# Reading a minibinder interface on an XRE family regulator

A phenylalanine sits in a helix near the N-terminus of our target, an XRE family transcriptional regulator. Beyond its aromatic ring runs a largely helical site that mixes nonpolar and charged side chains. We compare variants of a 92-residue minibinder against this target. All structures and binding effects here are computed, and none has been measured.

Target sequence: MKTLDSFVEEYERIQPEMDVIRAIVDARISQNLTQKQLAERTGINQADISKLENGTRNPSLNLLKRLAEGMGMVLKIEFVPKAKV

Starting binder: SEEEEFKADAQEAGRYLAWLIAKGEAEKAIELAEALYEFSEERRRMVYRALRSELRYLLLAYGRGSPEEVERQVDRAVRAVEARVERVARAQ

Structure prediction before any mutation:
Amino acid sequence: MKTLDSFVEEYERIQPEMDVIRAIVDARISQNLTQKQLAERTGINQADISKLENGTRNPSLNLLKRLAEGMGMVLKIEFVPKAKV
Amino acid sequence: SEEEEFKADAQEAGRYLAWLIAKGEAEKAIELAEALYEFSEERRRMVYRALRSELRYLLLAYGRGSPEEVERQVDRAVRAVEARVERVARAQ
């Protein structure tokens, strides 16, 4: 039976970065904020928020904390076990 | 089950393709999608549905146009992926 293994392998390689970026975008949208409004709340340059959300920069933990504060949200991080083969 | 695993993988594949397209790497997304040629039309649709949904979300979230402009961009991108997969499938 055919599978999507090639997609899954590439996805898993970048999954943590994609998940962080998607979580930032989702959180901002959930609070009805534009990138400009988030920039105003956090003091972060709007262009840097755009680069972050487009995946051209990895955020530091301190940056994630500032973003969460500006969005009025709590930052939680989980490590989950991988399924065994 | 195998069908549950394929559905989950299809959602992941669609999200990855959408992310590549949204960040400006559409040709890489199209080249990666060529592997879909071996799947049934129904299974391909699972991937395309996830791609369309995620790409729409990302383009709207990035402010890439009105809802109508975003839909045109999404349609164009998904059609390009579908056309490449069809071309590869016919070449077999």

Each design mutates the running best, which is initially the starting binder.

## 1. L17Y

Introduced into binder helix 1, L17Y compromises predicted affinity. Neither version docks confidently, so contacts cannot explain the result. Leu17 stays.

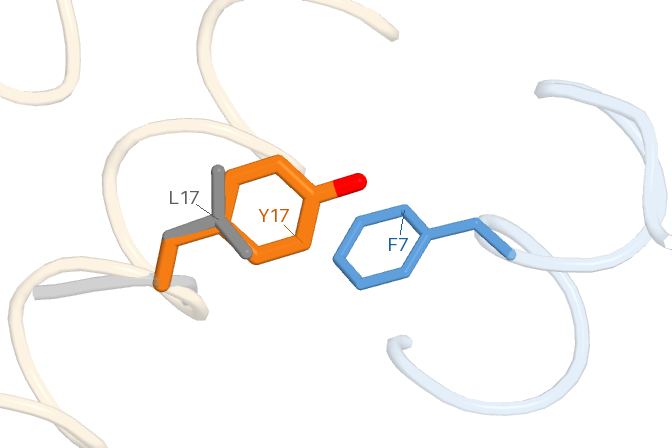
L17Y beside target Phe7, with the old side chain gray, the new one orange and target residues blue. Here and below, any dashes link polar atoms that lie close in one sampled model; the text goes by what most predictions agree on, which may be fewer bonds.

## 2. R15Y and Y62L

Computed against the running best, R15Y with Y62L is positive for binding. A credible complex now appears: Tyr15, in binder helix 1, rests on target Met18 and Arg22, while Leu62, in helix 3, meets target Glu53. This comparison cannot divide the credit. Both mutations carry forward.

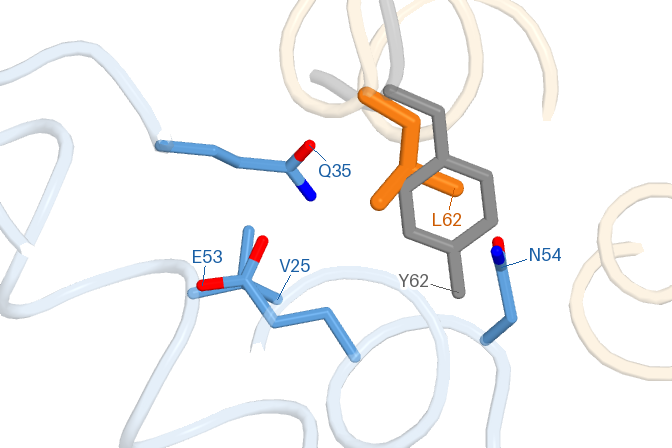
Y62L with target Val25, Gln35, Glu53 and Asn54.

## 3. L17K

The predicted affinity conferred by L17K trails far behind that of the running best. Binder Leu17 lies against target Phe7, whereas the lysine variant has no reliable placement. Since tyrosine also loses, the position probably suits a moderately sized nonpolar side chain. We keep leucine.

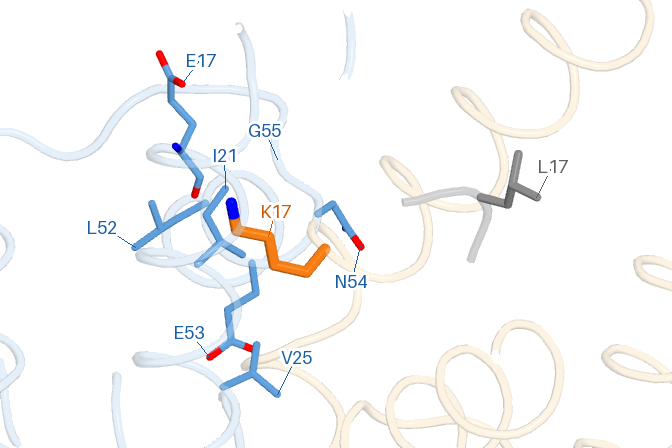
L17K laid onto the earlier design's pose, with target residues including Ile21, Val25 and Glu53.

## 4. D9F

Of the running best and the D9F variant, the better predicted binder is the variant. Asp9, in binder helix 1, has no consistent partner, but Phe9 reaches target Leu4 and Phe7. Covering this hydrophobic pair plausibly outweighs two losses at target Leu4: packing from binder Ala35 and a hydrogen bond from binder Glu38. D9F carries forward.

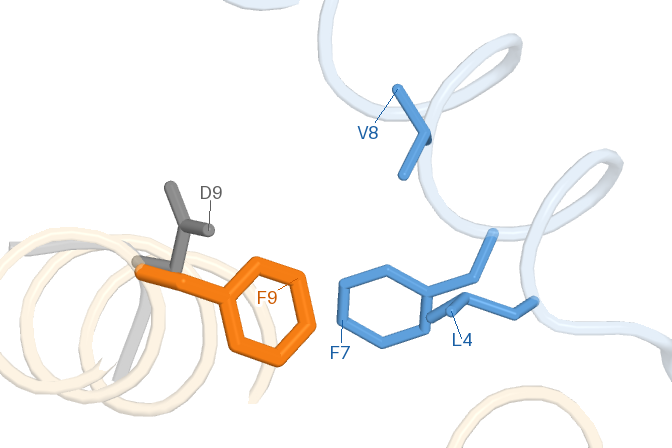
D9F with target Leu4, Phe7 and Val8.

## 5. E31R and A61R

The variant combining E31R and A61R is predicted to be strongly affinity-lowering. Beforehand, Glu31 in binder helix 2 grazes target Lys2, while Ala61 in helix 3 makes a backbone hydrogen bond to target Arg28 and touches Ile29. Afterward, the binding arrangement is uncertain. We cannot apportion blame from this pair, and neither is kept.

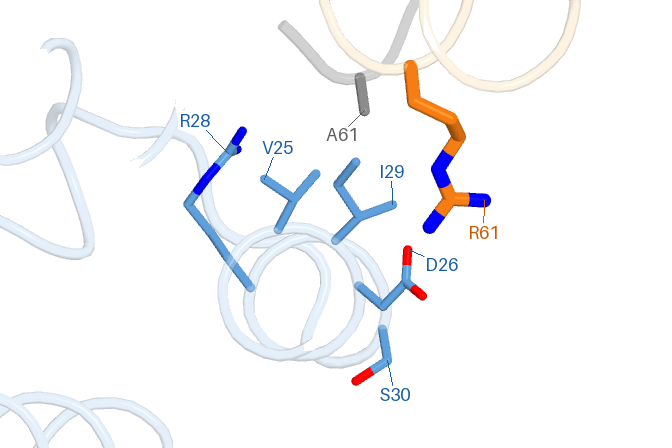
A61R with target Val25, Asp26, Arg28, Ile29 and Ser30.

## 6. E54H

In the model, E54H seems to help binding. Glu54, in binder helix 3, forms a salt bridge with target Arg22, which histidine only brushes. Meanwhile, binder Tyr57 gains contact with target Ile29. That packing may compensate, though the contacts do not clearly explain the gain. His54 joins the running best.

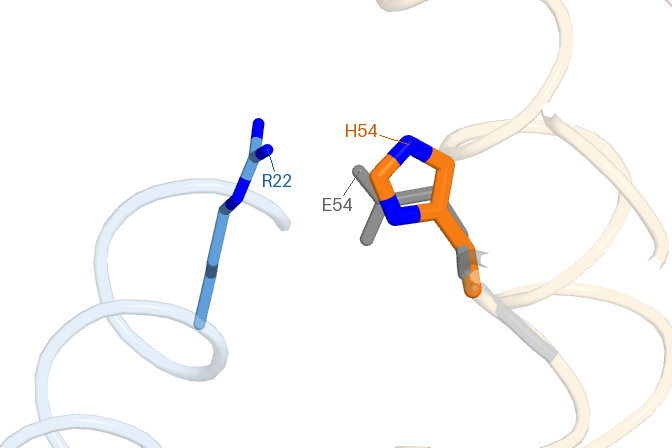
E54H with target Arg22.

## 7. Y57R

Introduced into binder helix 3, Y57R severely compromises predicted affinity. Tyr57 covers target Val25 and Ile29 and hydrogen-bonds to Asp26. Arginine offers that aspartate a salt bridge but gives up both nonpolar contacts. The patch apparently prefers a ring with a polar tip, and Tyr57 stays.

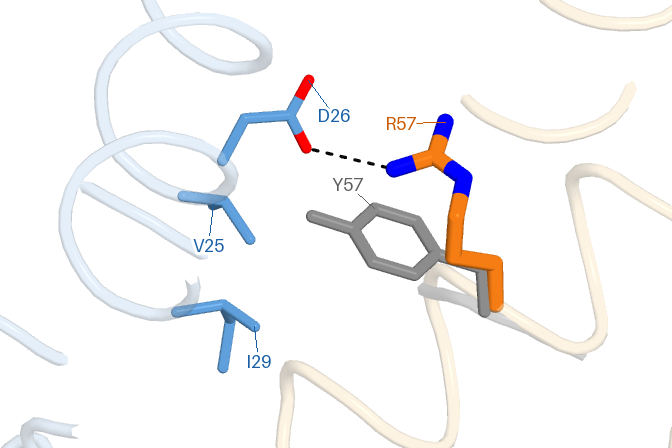
Y57R with target Val25, Asp26 and Ile29.

## 8. Y16W

Computed against the running best, Y16W is negative for binding. From binder helix 1, either ring contacts target Phe7, Glu10, Tyr11, Ile14 and Met18. Target Phe7, however, loses binder Leu17 and gains binder Ala35, suggesting that the larger ring shifts the surrounding fit. We retain Tyr16.

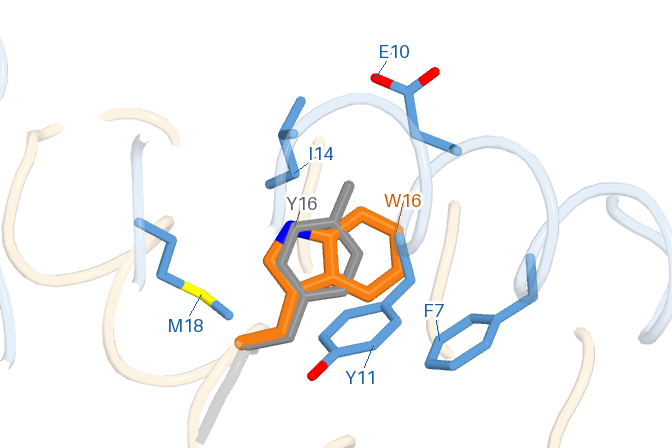
Y16W with target Phe7, Glu10, Tyr11, Ile14 and Met18.

## 9. A61R

The modelled affinity with A61R alone falls far below that of the running best. Binder Ala61 sits against target Arg28 and Ile29, and with arginine the complex again becomes uncertain. A backbone this close probably leaves little room for a long, charged side chain. This mutation could by itself account for design 5. Ala61 stays.

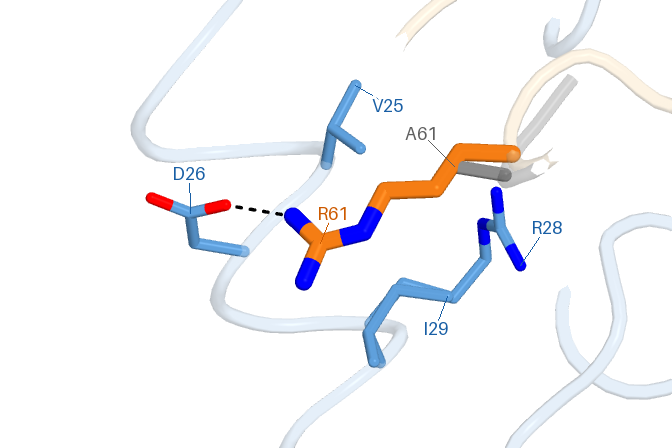
A61R with target Val25, Asp26, Arg28 and Ile29.

## 10. R64K

Of the running best and the R64K variant, neither is predicted to bind appreciably better. From a binder loop, both side chains hydrogen-bond to target Asn54, so one flexible donor seems able to replace the other. The running best keeps Arg64.

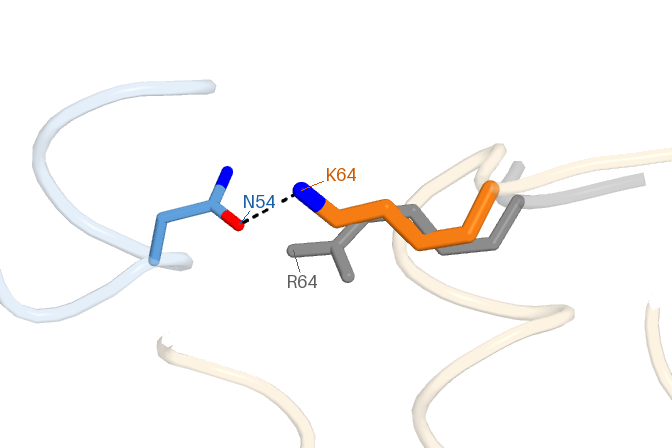
R64K with target Asn54.

## 11. A35F

Variant A35F is predicted to be affinity-enhancing. Ala35, in binder helix 2, touches only target Thr3. Phe35 spreads across target Thr3, Leu4 and Phe7, and its backbone hydrogen-bonds to that of target Lys2. The ring likely fills space beside the target's N-terminal segment and helps hold it in place. A35F carries forward.

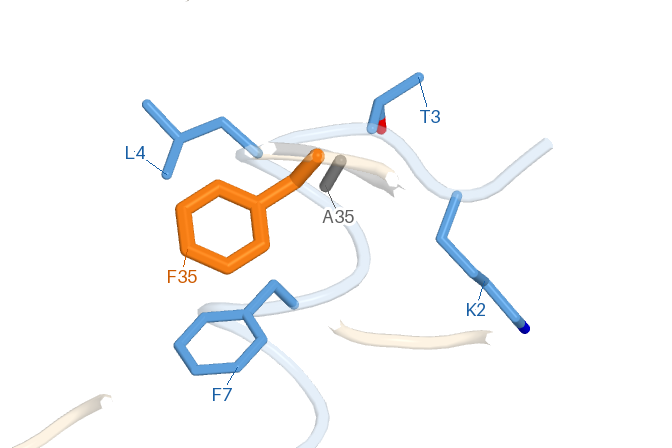
A35F with target Lys2, Thr3, Leu4 and Phe7.

## 12. Y15R

In the model, Y15R seems to hurt binding. Binder Tyr15 leans on target Met18 and Arg22. Arginine instead pairs with target Asp19, while bringing positive charge near Arg22. Binder Glu12 also loses its salt bridge to target Arg22, and binder Tyr57 exchanges target Ile29 for Arg22.

This reversal suggests that Tyr15 contributes to the gain in design 2, although Leu62 remains untested alone. Tyr15 stays.

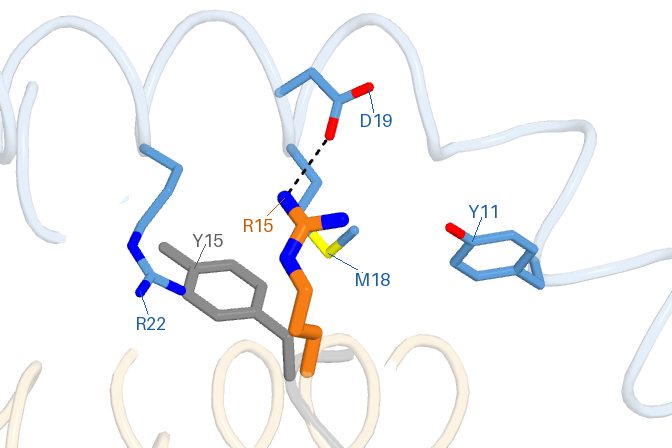
Y15R with target Tyr11, Met18, Asp19 and Arg22.

## 13. E12L

Introduced into binder helix 1, E12L weakens predicted affinity. Glu12 both touches and hydrogen-bonds to target Tyr11, and forms a salt bridge with target Arg22. Leucine preserves only the packing. The polar interactions appear worth the cost of placing glutamate near the negatively charged target Asp19. We keep Glu12.

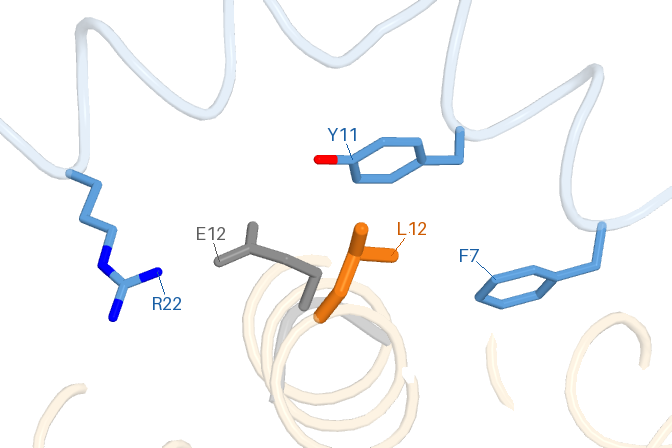
E12L with target Phe7, Tyr11 and Arg22.

## 14. Y16G

Computed against the running best, Y16G is negative for binding. The broad footprint of binder Tyr16 shrinks to glancing contact with target Tyr11 and Met18, and binder Glu12 loses its packing against Tyr11. Binder Leu20 and Lys28 newly reach target Ile14 and Glu10, respectively, apparently without replacing the ring. Taken with tryptophan, glycine suggests that tyrosine's size fits here. Tyr16 stays.

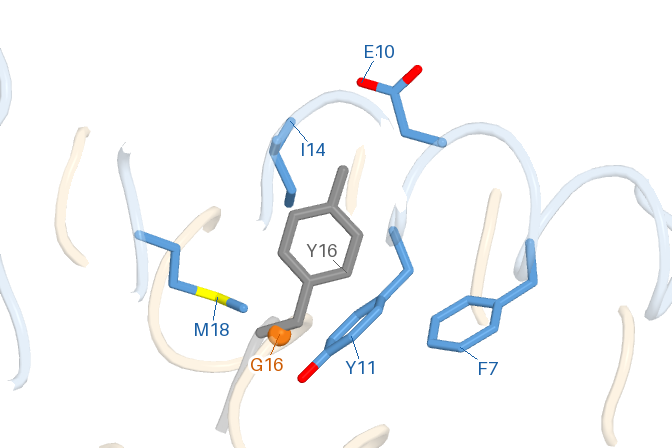
Y16G with target Phe7, Glu10, Tyr11, Ile14 and Met18.

## 15. Y15H

The expected affinity conferred by Y15H trails that of the running best by a wide margin. Histidine keeps tyrosine's contacts with target Met18 and Arg22, even adding a hydrogen bond to the latter. Yet, as with Y15R, binder Glu12 loses its salt bridge and binder Tyr57 trades target Ile29 for Arg22. These indirect changes may underlie both losses, but do not explain why this one is larger. We retain Tyr15.

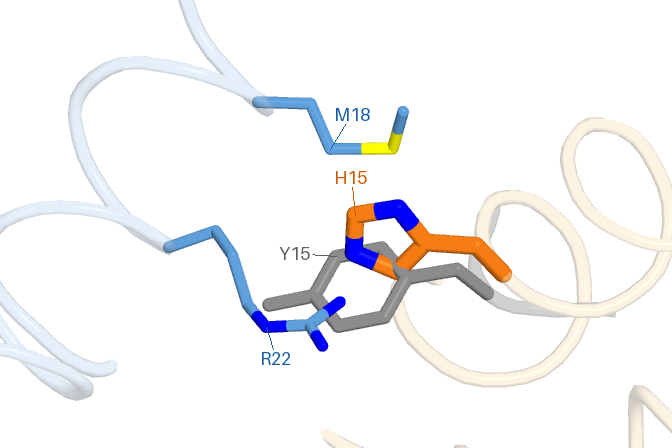
Y15H with target Met18 and Arg22.

## 16. E12Y

Of the running best and the E12Y variant, the better predicted binder is by far the running best. Like leucine, tyrosine touches target Tyr11 but forfeits glutamate's hydrogen bond to it and the salt bridge to target Arg22. Binder Tyr57 also leaves target Ile29, which may deepen the loss. Glu12 stays.

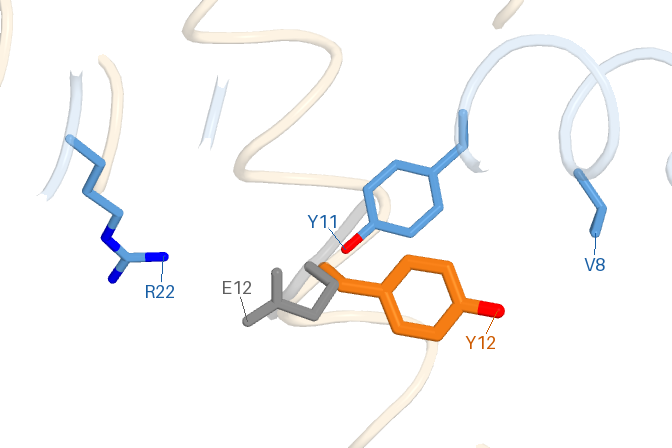
E12Y with target Val8, Tyr11 and Arg22.

## What the predictions favor

The overall best is design 11, which carries D9F, R15Y, A35F, E54H and Y62L. It has a confidently modelled interface and is predicted to bind far better than the start.

Final binder: SEEEEFKAFAQEAGYYLAWLIAKGEAEKAIELAEFLYEFSEERRRMVYRALRSHLRYLLLALGRGSPEEVERQVDRAVRAVEARVERVARAQ

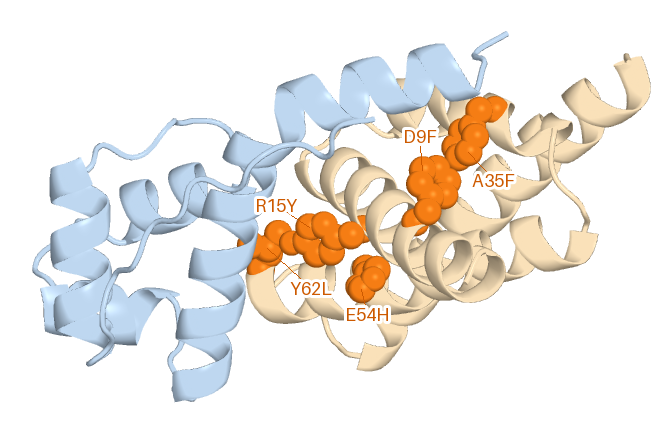
The final complex, with the target pale blue, the binder pale orange and side chains that differ from the start as orange spheres.

The predictions favor hydrophobic cover around target Leu4 and Phe7, supplied by aromatic Phe9 and Phe35 and aliphatic Leu17 on the binder. Along the target helix, they favor tyrosines at binder positions 15, 16 and 57, with Glu12 providing polar links to target Tyr11 and Arg22.

Toward the far end of the site, small binder Ala61 suits the close approach to target Arg28 and Ile29. Histidine is preferred to glutamate at binder position 54, while position 64 accepts arginine or lysine.

The models disfavor lysine or tyrosine at binder position 17, arginine at 61, tryptophan or glycine at 16, and leucine or tyrosine at 12. They also caution against counting a new polar bond as a gain: arginine at binder position 15 or 57 and histidine at 15 each make one, yet lose other contacts and lower predicted affinity.